User: What is the target, and where does the binder sit?

Expert: The target is an OsmC family protein from Alistipes. The binder, a nanobody, is modelled against several of its strands and a neighbouring helix. All structures and outcomes here are computed predictions, untested by experiment.

User: The target sequence is: MTEKVTLEIAPDGGYRILDGRTCDRMTPRELLLLAAARCAAETALMIMHKEQLTPRHFEITSSGSLTDEAAPIEPSFGSFHLVYRIECASEEEQAKAGRAVRLTQEKYCGMVRMLARIAPVTHETAVVTTQPAGA

The starting nanobody is: QLQLVESGGGLVQPGGSLRLSCEASGFTLGRYSNYWYRQAPGKQRELVAFIAKSGTTDYADSVKGRFTISRDNAKNTVYLQMNSLRPEDTAIYYCVTVITEGDNSKDYWGKGTPVTVSS

Structure prediction before any mutation:
Amino acid sequence: MTEKVTLEIAPDGGYRILDGRTCDRMTPRELLLLAAARCAAETALMIMHKEQLTPRHFEITSSGSLTDEAAPIEPSFGSFHLVYRIECASEEEQAKAGRAVRLTQEKYCGMVRMLARIAPVTHETAVVTTQPAGA
Amino acid sequence: QLQLVESGGGLVQPGGSLRLSCEASGFTLGRYSNYWYRQAPGKQRELVAFIAKSGTTDYADSVKGRFTISRDNAKNTVYLQMNSLRPEDTAIYYCVTVITEGDNSKDYWGKGTPVTVSS
């Protein structure tokens, strides 16, 4: 079984939870996923801004696979996966976004490093160019 | 040659169903993220559905519960099952794949398949 949280990230670093839930409607495990998503997104956005890139759209999905536990033992996460979905204007911006995500995951995001000490953390990056680049 | 070919669009009445297909050639779909985007007349292209290489899916709010993205790796094909269609779903639907090598990504778009929902 897998649990996930998806955030849309505003240019100023604000976020919203895409399913519209407030934090009081989320489990402690989902709040952990939210924190990981928030930290990773803030780090990636900071790197993109330093490279003069403001993405047209930025979403991040943080997910975890649950351990198989018998009641009353509450399951925990046995692995984590982050998916970065970014929209930008050009191939040059695609490359910058890809580097920002890689640096976030491999070096700069403290939450990713912390989670990696307890279970495997993997990621995917998807950067799409949107109109008017097709003109 | 990397190609994405959509099919399955057409004219359908409100409340009906369609299944869009996107067959890839020249690369393995399952190694990458796959998307359906749509563009209605006078509107910007918008995400409809997303499937990561891990199989994680996500949907636009306007289609949640009605549309399902899926992938058949043996057929190198991504699908969009569209149920309970509404006139506002009328658009050209595009299959998109992002191919990533190292830090570099490149998106590939199909030519699109038109869907019209009208009585």

How do they meet?

Expert: Numbering runs sequentially along each chain, with no antibody scheme. The binder's Tyr35, Leu47 and Phe50 gather around target Arg85. CDR2 reaches target Val83 and Glu124, while CDR3 reaches Arg102 and Thr129. Each candidate is compared with the parent, the best design so far.

User: Is the candidate with A52H and D103W a stronger binder than the parent, or a weaker one?

Expert: A far weaker one, as predicted. In the parent, Ala52 rests on target Val83, and Asp103 forms a salt bridge with target Arg102. The candidate cannot be placed reliably, and neither replacement can be blamed alone.

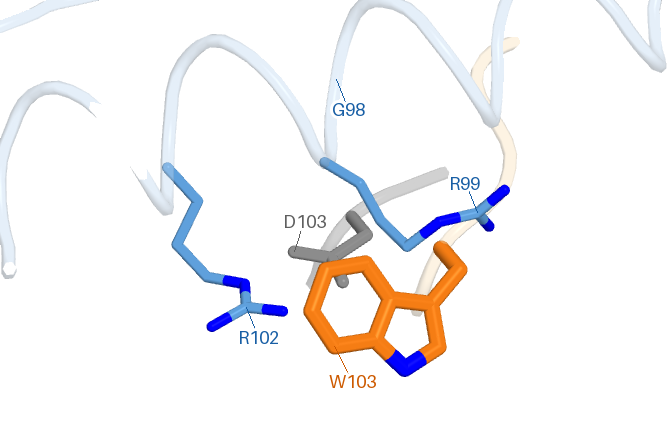
D103W is laid onto the parent's pose near target Arg99 and Arg102, with the old side chain gray, the new one orange and target residues blue. The close-ups each come from a single predicted structure, whose polar contacts are dashed; the description keeps to bonds found in a majority of the models.

User: Is D107S harmful or helpful?

Expert: Very harmful, the prediction suggests. Asp107 in CDR3 hydrogen-bonds to target Gln94 and Thr129 and lies against Val128. Serine may be too short to reach these partners, though its contacts are uncertain.

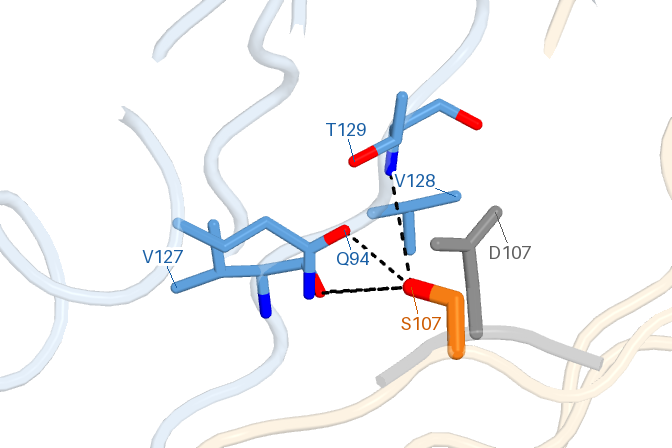
D107S is shown with target Gln94, Val128 and Thr129.

User: Is V98M worth pursuing for binding?

Expert: No, it is predicted to bind far worse. Val98 in CDR3 sits against target Ala126. No dependable pose emerges with methionine, whose longer side chain may lack room there.

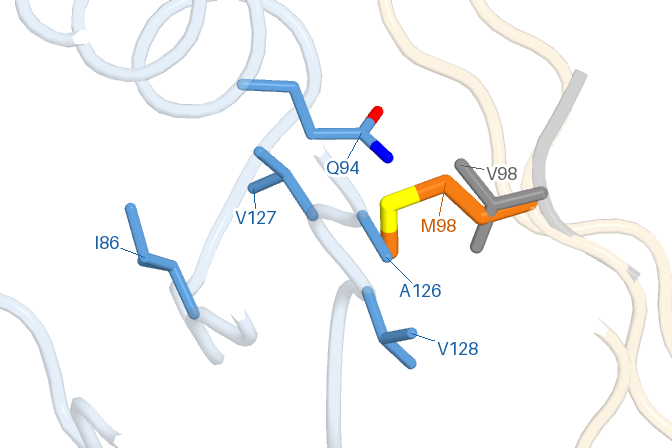
V98M is overlaid on the parent's pose by target Ala126, Val127 and Val128.

User: Does binding rise after D103K?

Expert: No, predicted binding falls sharply. The binder's Asp103 lies against target Arg99 and Arg102. Lysine's placement is unresolved, but it removes the acid of the salt bridge and probably repels both arginines.

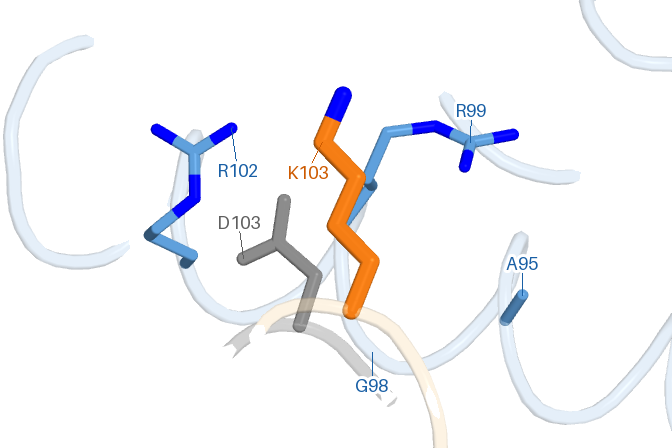
D103K is overlaid on the parent's pose by target Arg99 and Arg102.

User: Gain, loss or no change from T100Y?

Expert: A large predicted loss. Thr100 in CDR3 only grazes target Thr125, so there is little contact to lose. A bulky ring might crowd that strand, but there is no trustworthy pose to show it.

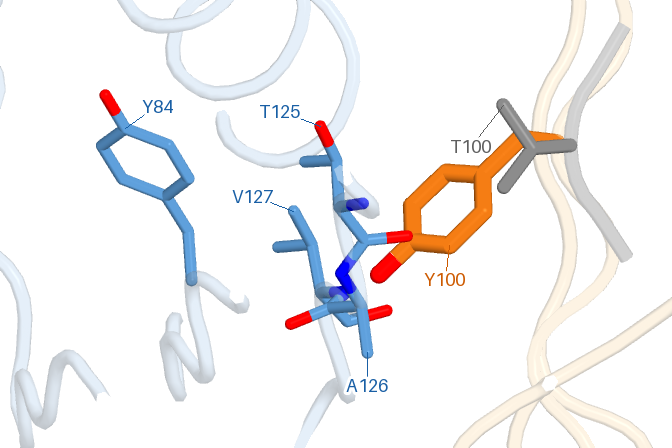
T100Y is laid onto the parent's pose near target Thr125 and Ala126.

User: Does D103Y make a stronger binder or a weaker one?

Expert: A much weaker one in the prediction. The candidate has no clear placement. Tyrosine can stack against arginine, but it cannot replace the salt bridge to target Arg102, which suggests that the negative charge matters.

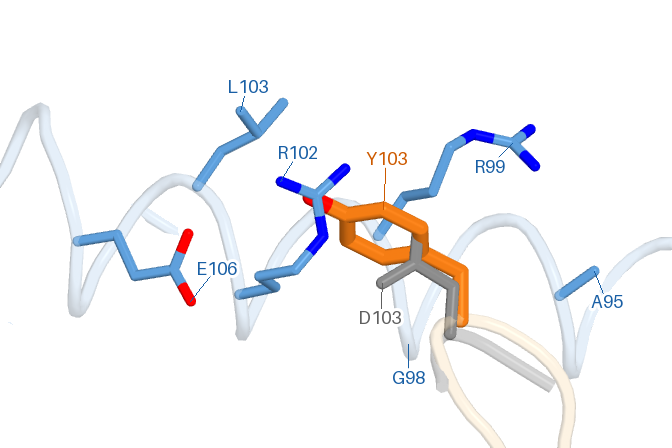
D103Y is laid onto the parent's pose near target Arg99, Arg102 and Glu106.

User: Does A52V harm or help?

Expert: Neither, apparently: predicted binding is about level, so the parent stays. Valine keeps alanine's contact with target Val83 and adds Glu124. Binder Asp58 gains a hydrogen bond to target Thr6 and eases away from Glu59, but binder Tyr35 loses target Val128 and binder Phe50 loses Val83. These shifts may cancel.

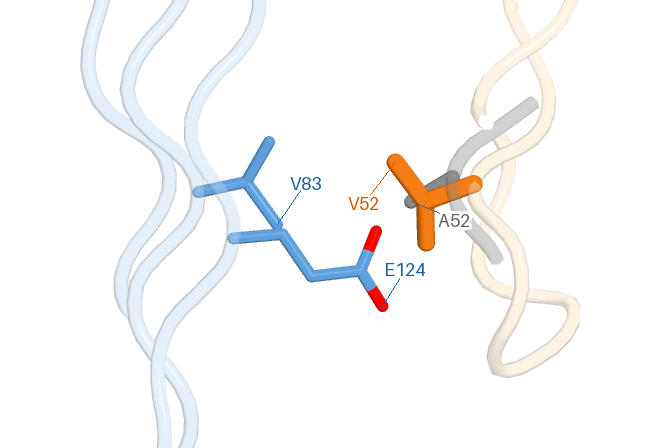
A52V is shown with target Val83 and Glu124.

User: Is T56D with K106V worth pursuing?

Expert: No, it is expected to bind far worse. Thr56 in CDR2 brushes target Lys4, Thr61 and Ser63, while Lys106 in CDR3 forms a salt bridge with target Glu91. Valine cannot keep that bridge, but the pose is uncertain and either replacement could be responsible.

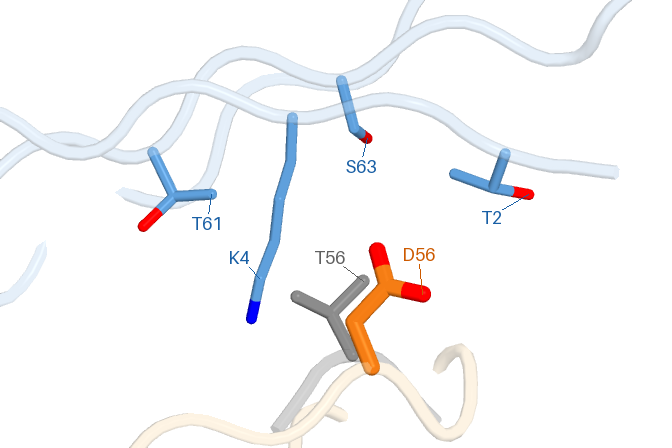
T56D is overlaid on the parent's pose by target Lys4, Thr61 and Ser63.

User: Determine whether binding rises after T100Q and D107Q.

Expert: Yes, predicted binding rises, and this candidate becomes the parent. Gln100 grazes target Thr125, as threonine does. Gln107 keeps the hydrogen bond to the backbone of target Thr129 and leans on that residue, giving up aspartate's other contacts. Position 107 therefore seems not to need a charge, and glutamine may offer reach that serine lacks.

Elsewhere, binder Phe50 and Thr56 gain packing against target Ala126 and Thr61 respectively, and binder Asp58 forms a salt bridge with target Arg85. Binder Tyr35, Tyr37 and Thr57 lose some contact. Neither replacement can take sole credit.

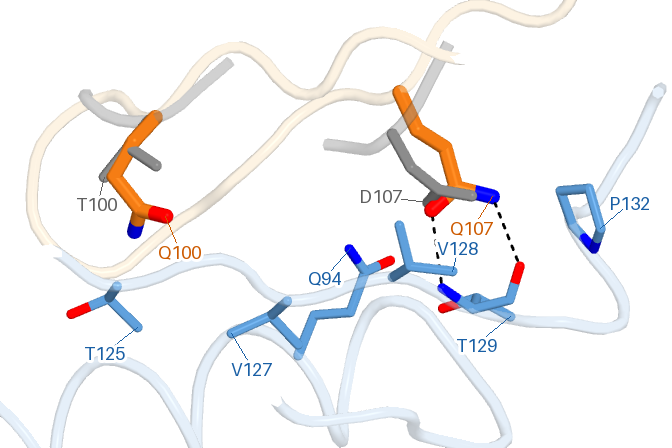
T100Q and D107Q are shown with target Gln94, Thr125 and Thr129.

User: Gain, loss or no change from D103Q?

Expert: A steep loss in modelled binding. The parent's Asp103 nestles against target Gly98, Arg99 and Arg102. Glutamine is polar but neutral and yields no reliable pose, so hydrogen bonding alone seems a poor substitute for the salt bridge.

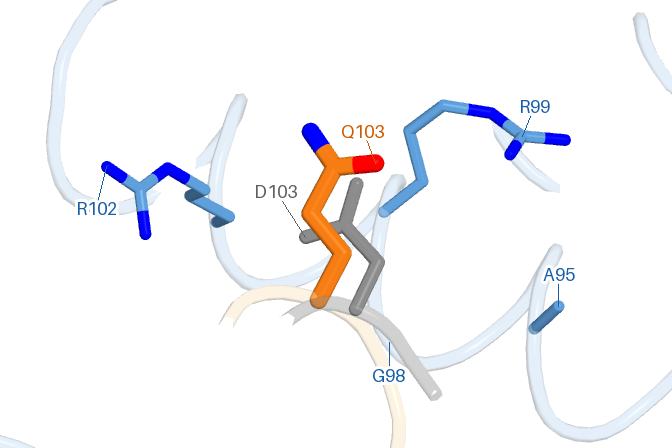
D103Q is shown with target Gly98, Arg99 and Arg102.

User: Which better describes the T56V candidate, stronger than the parent or weaker?

Expert: Stronger, by prediction, and it becomes the parent. Both threonine and valine lie against target Thr61 and Val83, so the contacts alone do not explain the gain. Exchanging a hydroxyl for a methyl plausibly suits this partly nonpolar patch.

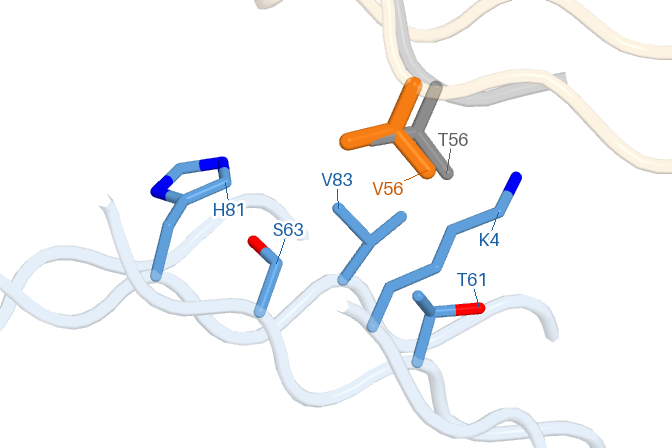
T56V is shown with target Thr61, His81 and Val83.

User: Is T57D with D103S harmful or helpful?

Expert: Very harmful, going by the prediction. The binder's Thr57 hydrogen-bonds through its backbone to target Lys4, and Asp103 pairs with target Arg102. The new contacts are unclear. Losing the salt bridge could be enough, so T57D cannot be judged separately.

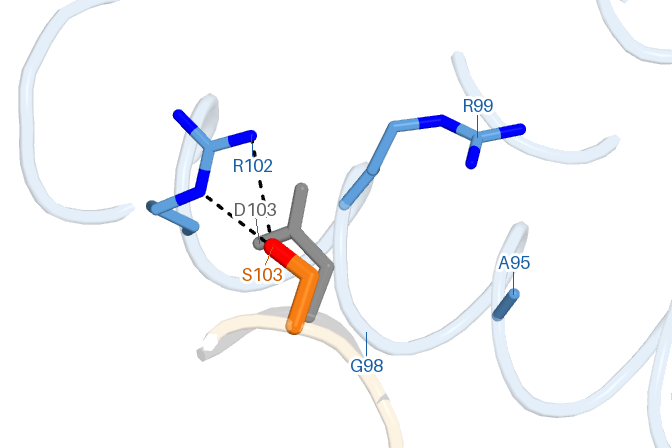
D103S is shown with target Arg99 and Arg102.

User: Is K53R with N104F worth pursuing?

Expert: No, its computed binding is far worse. The backbone of binder Lys53 hydrogen-bonds to target Glu124, and binder Asn104 scarcely meets target Ala95. With both enlarged, no convincing pose emerges, and the cause remains open.

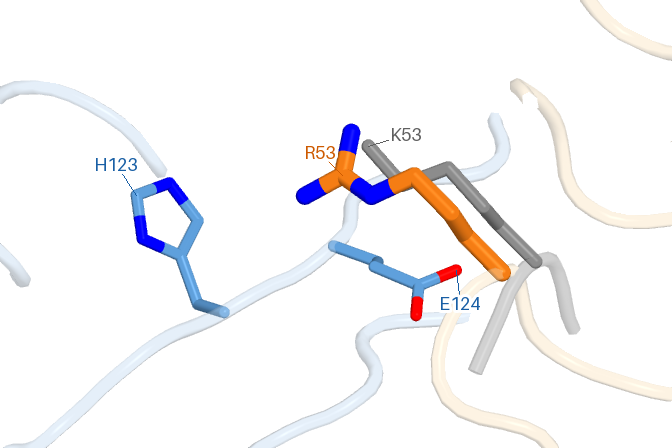
K53R is shown with target His123 and Glu124.

User: Does binding rise after K53R alone?

Expert: No, it is predicted to fall a long way. Arginine keeps the backbone hydrogen bond to target Glu124 and adds packing there, so the contacts do not explain the drop. This replacement could account for the previous loss without N104F.

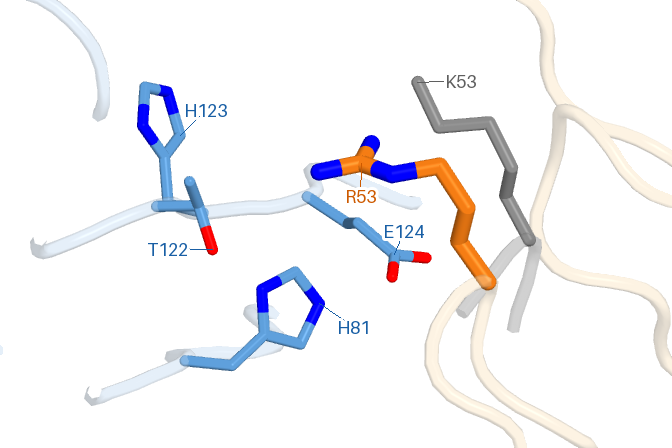
K53R is shown with target His81, His123 and Glu124.

User: Gain, loss or no change from V98M with D103Q?

Expert: A large computed loss. In this parent, Val98 lightly touches target Val127 and Val128, and Asp103 still pairs with target Arg102. The candidate cannot be positioned with confidence, as with each replacement separately.

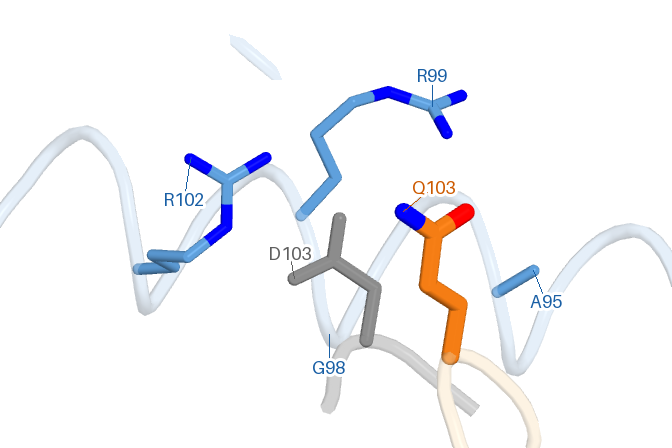
D103Q is laid onto the parent's pose near target Arg99 and Arg102.

User: Does D58T give a stronger binder or a weaker one?

Expert: A far stronger one in the prediction, and it becomes the parent. Asp58 in CDR2 has a salt bridge to target Arg85 but sits close to the negative target Glu59. Threonine gives up the bridge, hydrogen-bonds to Glu59 and rests against target Thr6. Turning a repulsion into a hydrogen bond probably outweighs the lost pairing.

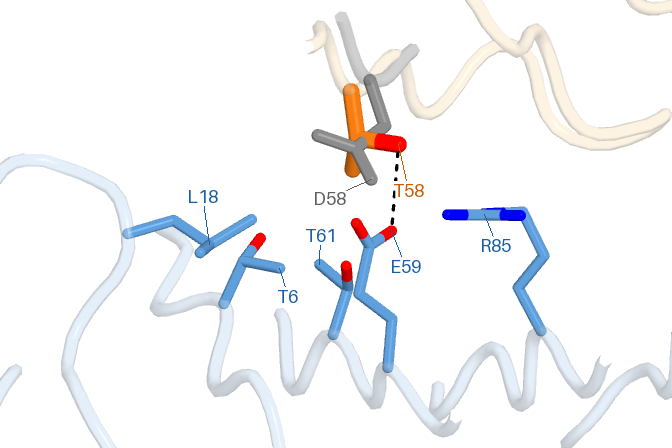
D58T is shown with target Thr6, Glu59 and Arg85.

User: Is A52Y harmful or helpful?

Expert: Very harmful to predicted binding. Tyrosine keeps the contact with target Val83 and hydrogen-bonds to Thr61, while binder Ser33 gains a bond to target Glu124. However, binder Ser54 loses its hydrogen bonds to Glu124, and binder Val56 leaves target Thr61. The ring seems to displace CDR2 where the smaller valine is tolerated.

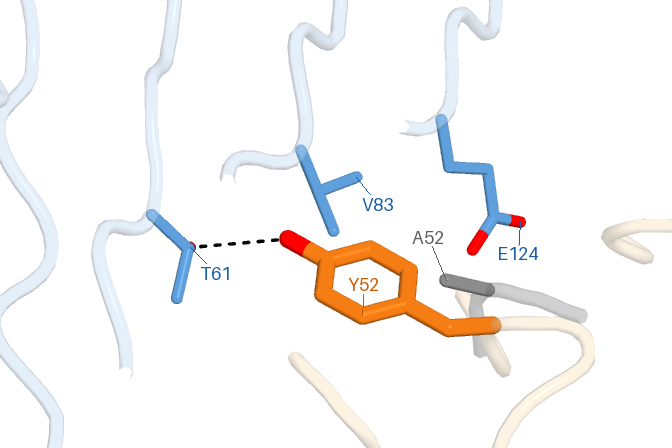
A52Y is shown with target Thr61, Val83 and Glu124.

User: Which design is best overall?

Expert: The one carrying T56V, D58T, T100Q and D107Q. It is predicted to bind far better than the start, with a confidently modelled interface.

Its sequence is: QLQLVESGGGLVQPGGSLRLSCEASGFTLGRYSNYWYRQAPGKQRELVAFIAKSGVTTYADSVKGRFTISRDNAKNTVYLQMNSLRPEDTAIYYCVTVIQEGDNSKQYWGKGTPVTVSS

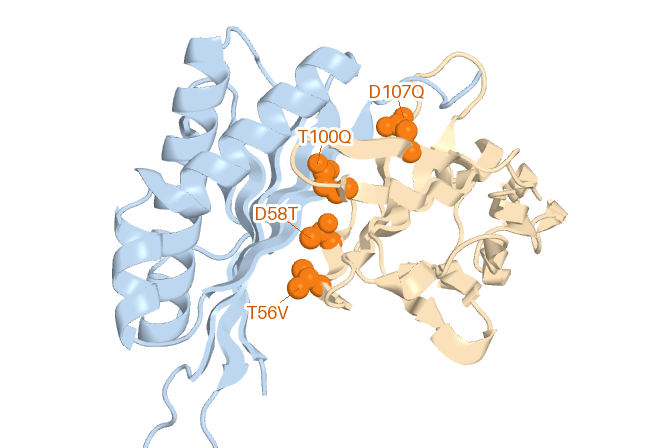
The whole complex shows the target in pale blue and the binder in pale orange, with the T56V, D58T, T100Q and D107Q side chains as orange spheres.

User: What does this target want from a binder?

Expert: The predictions favor aspartate at binder position 103, facing target Arg99 and Arg102. Beside target Glu59 they prefer neutral, polar threonine at 58, and against target Thr61 and Val83, compact, nonpolar valine at 56. Glutamines at 100 and 107 are favored as a pair, along the target strand from Thr125 to Thr129.

The best model also packs binder Tyr35, Leu47 and Phe50 around target Arg85, and hydrogen-bonds binder Ser54 to target Glu124, though no candidate tests those positions.

The predictions favor keeping the binder's Lys53, Val98 and a small side chain at 52. They argue against removing the charge at 103, placing an acid at 58, shortening 107 to serine, or putting a bulky tyrosine at 52 or 100.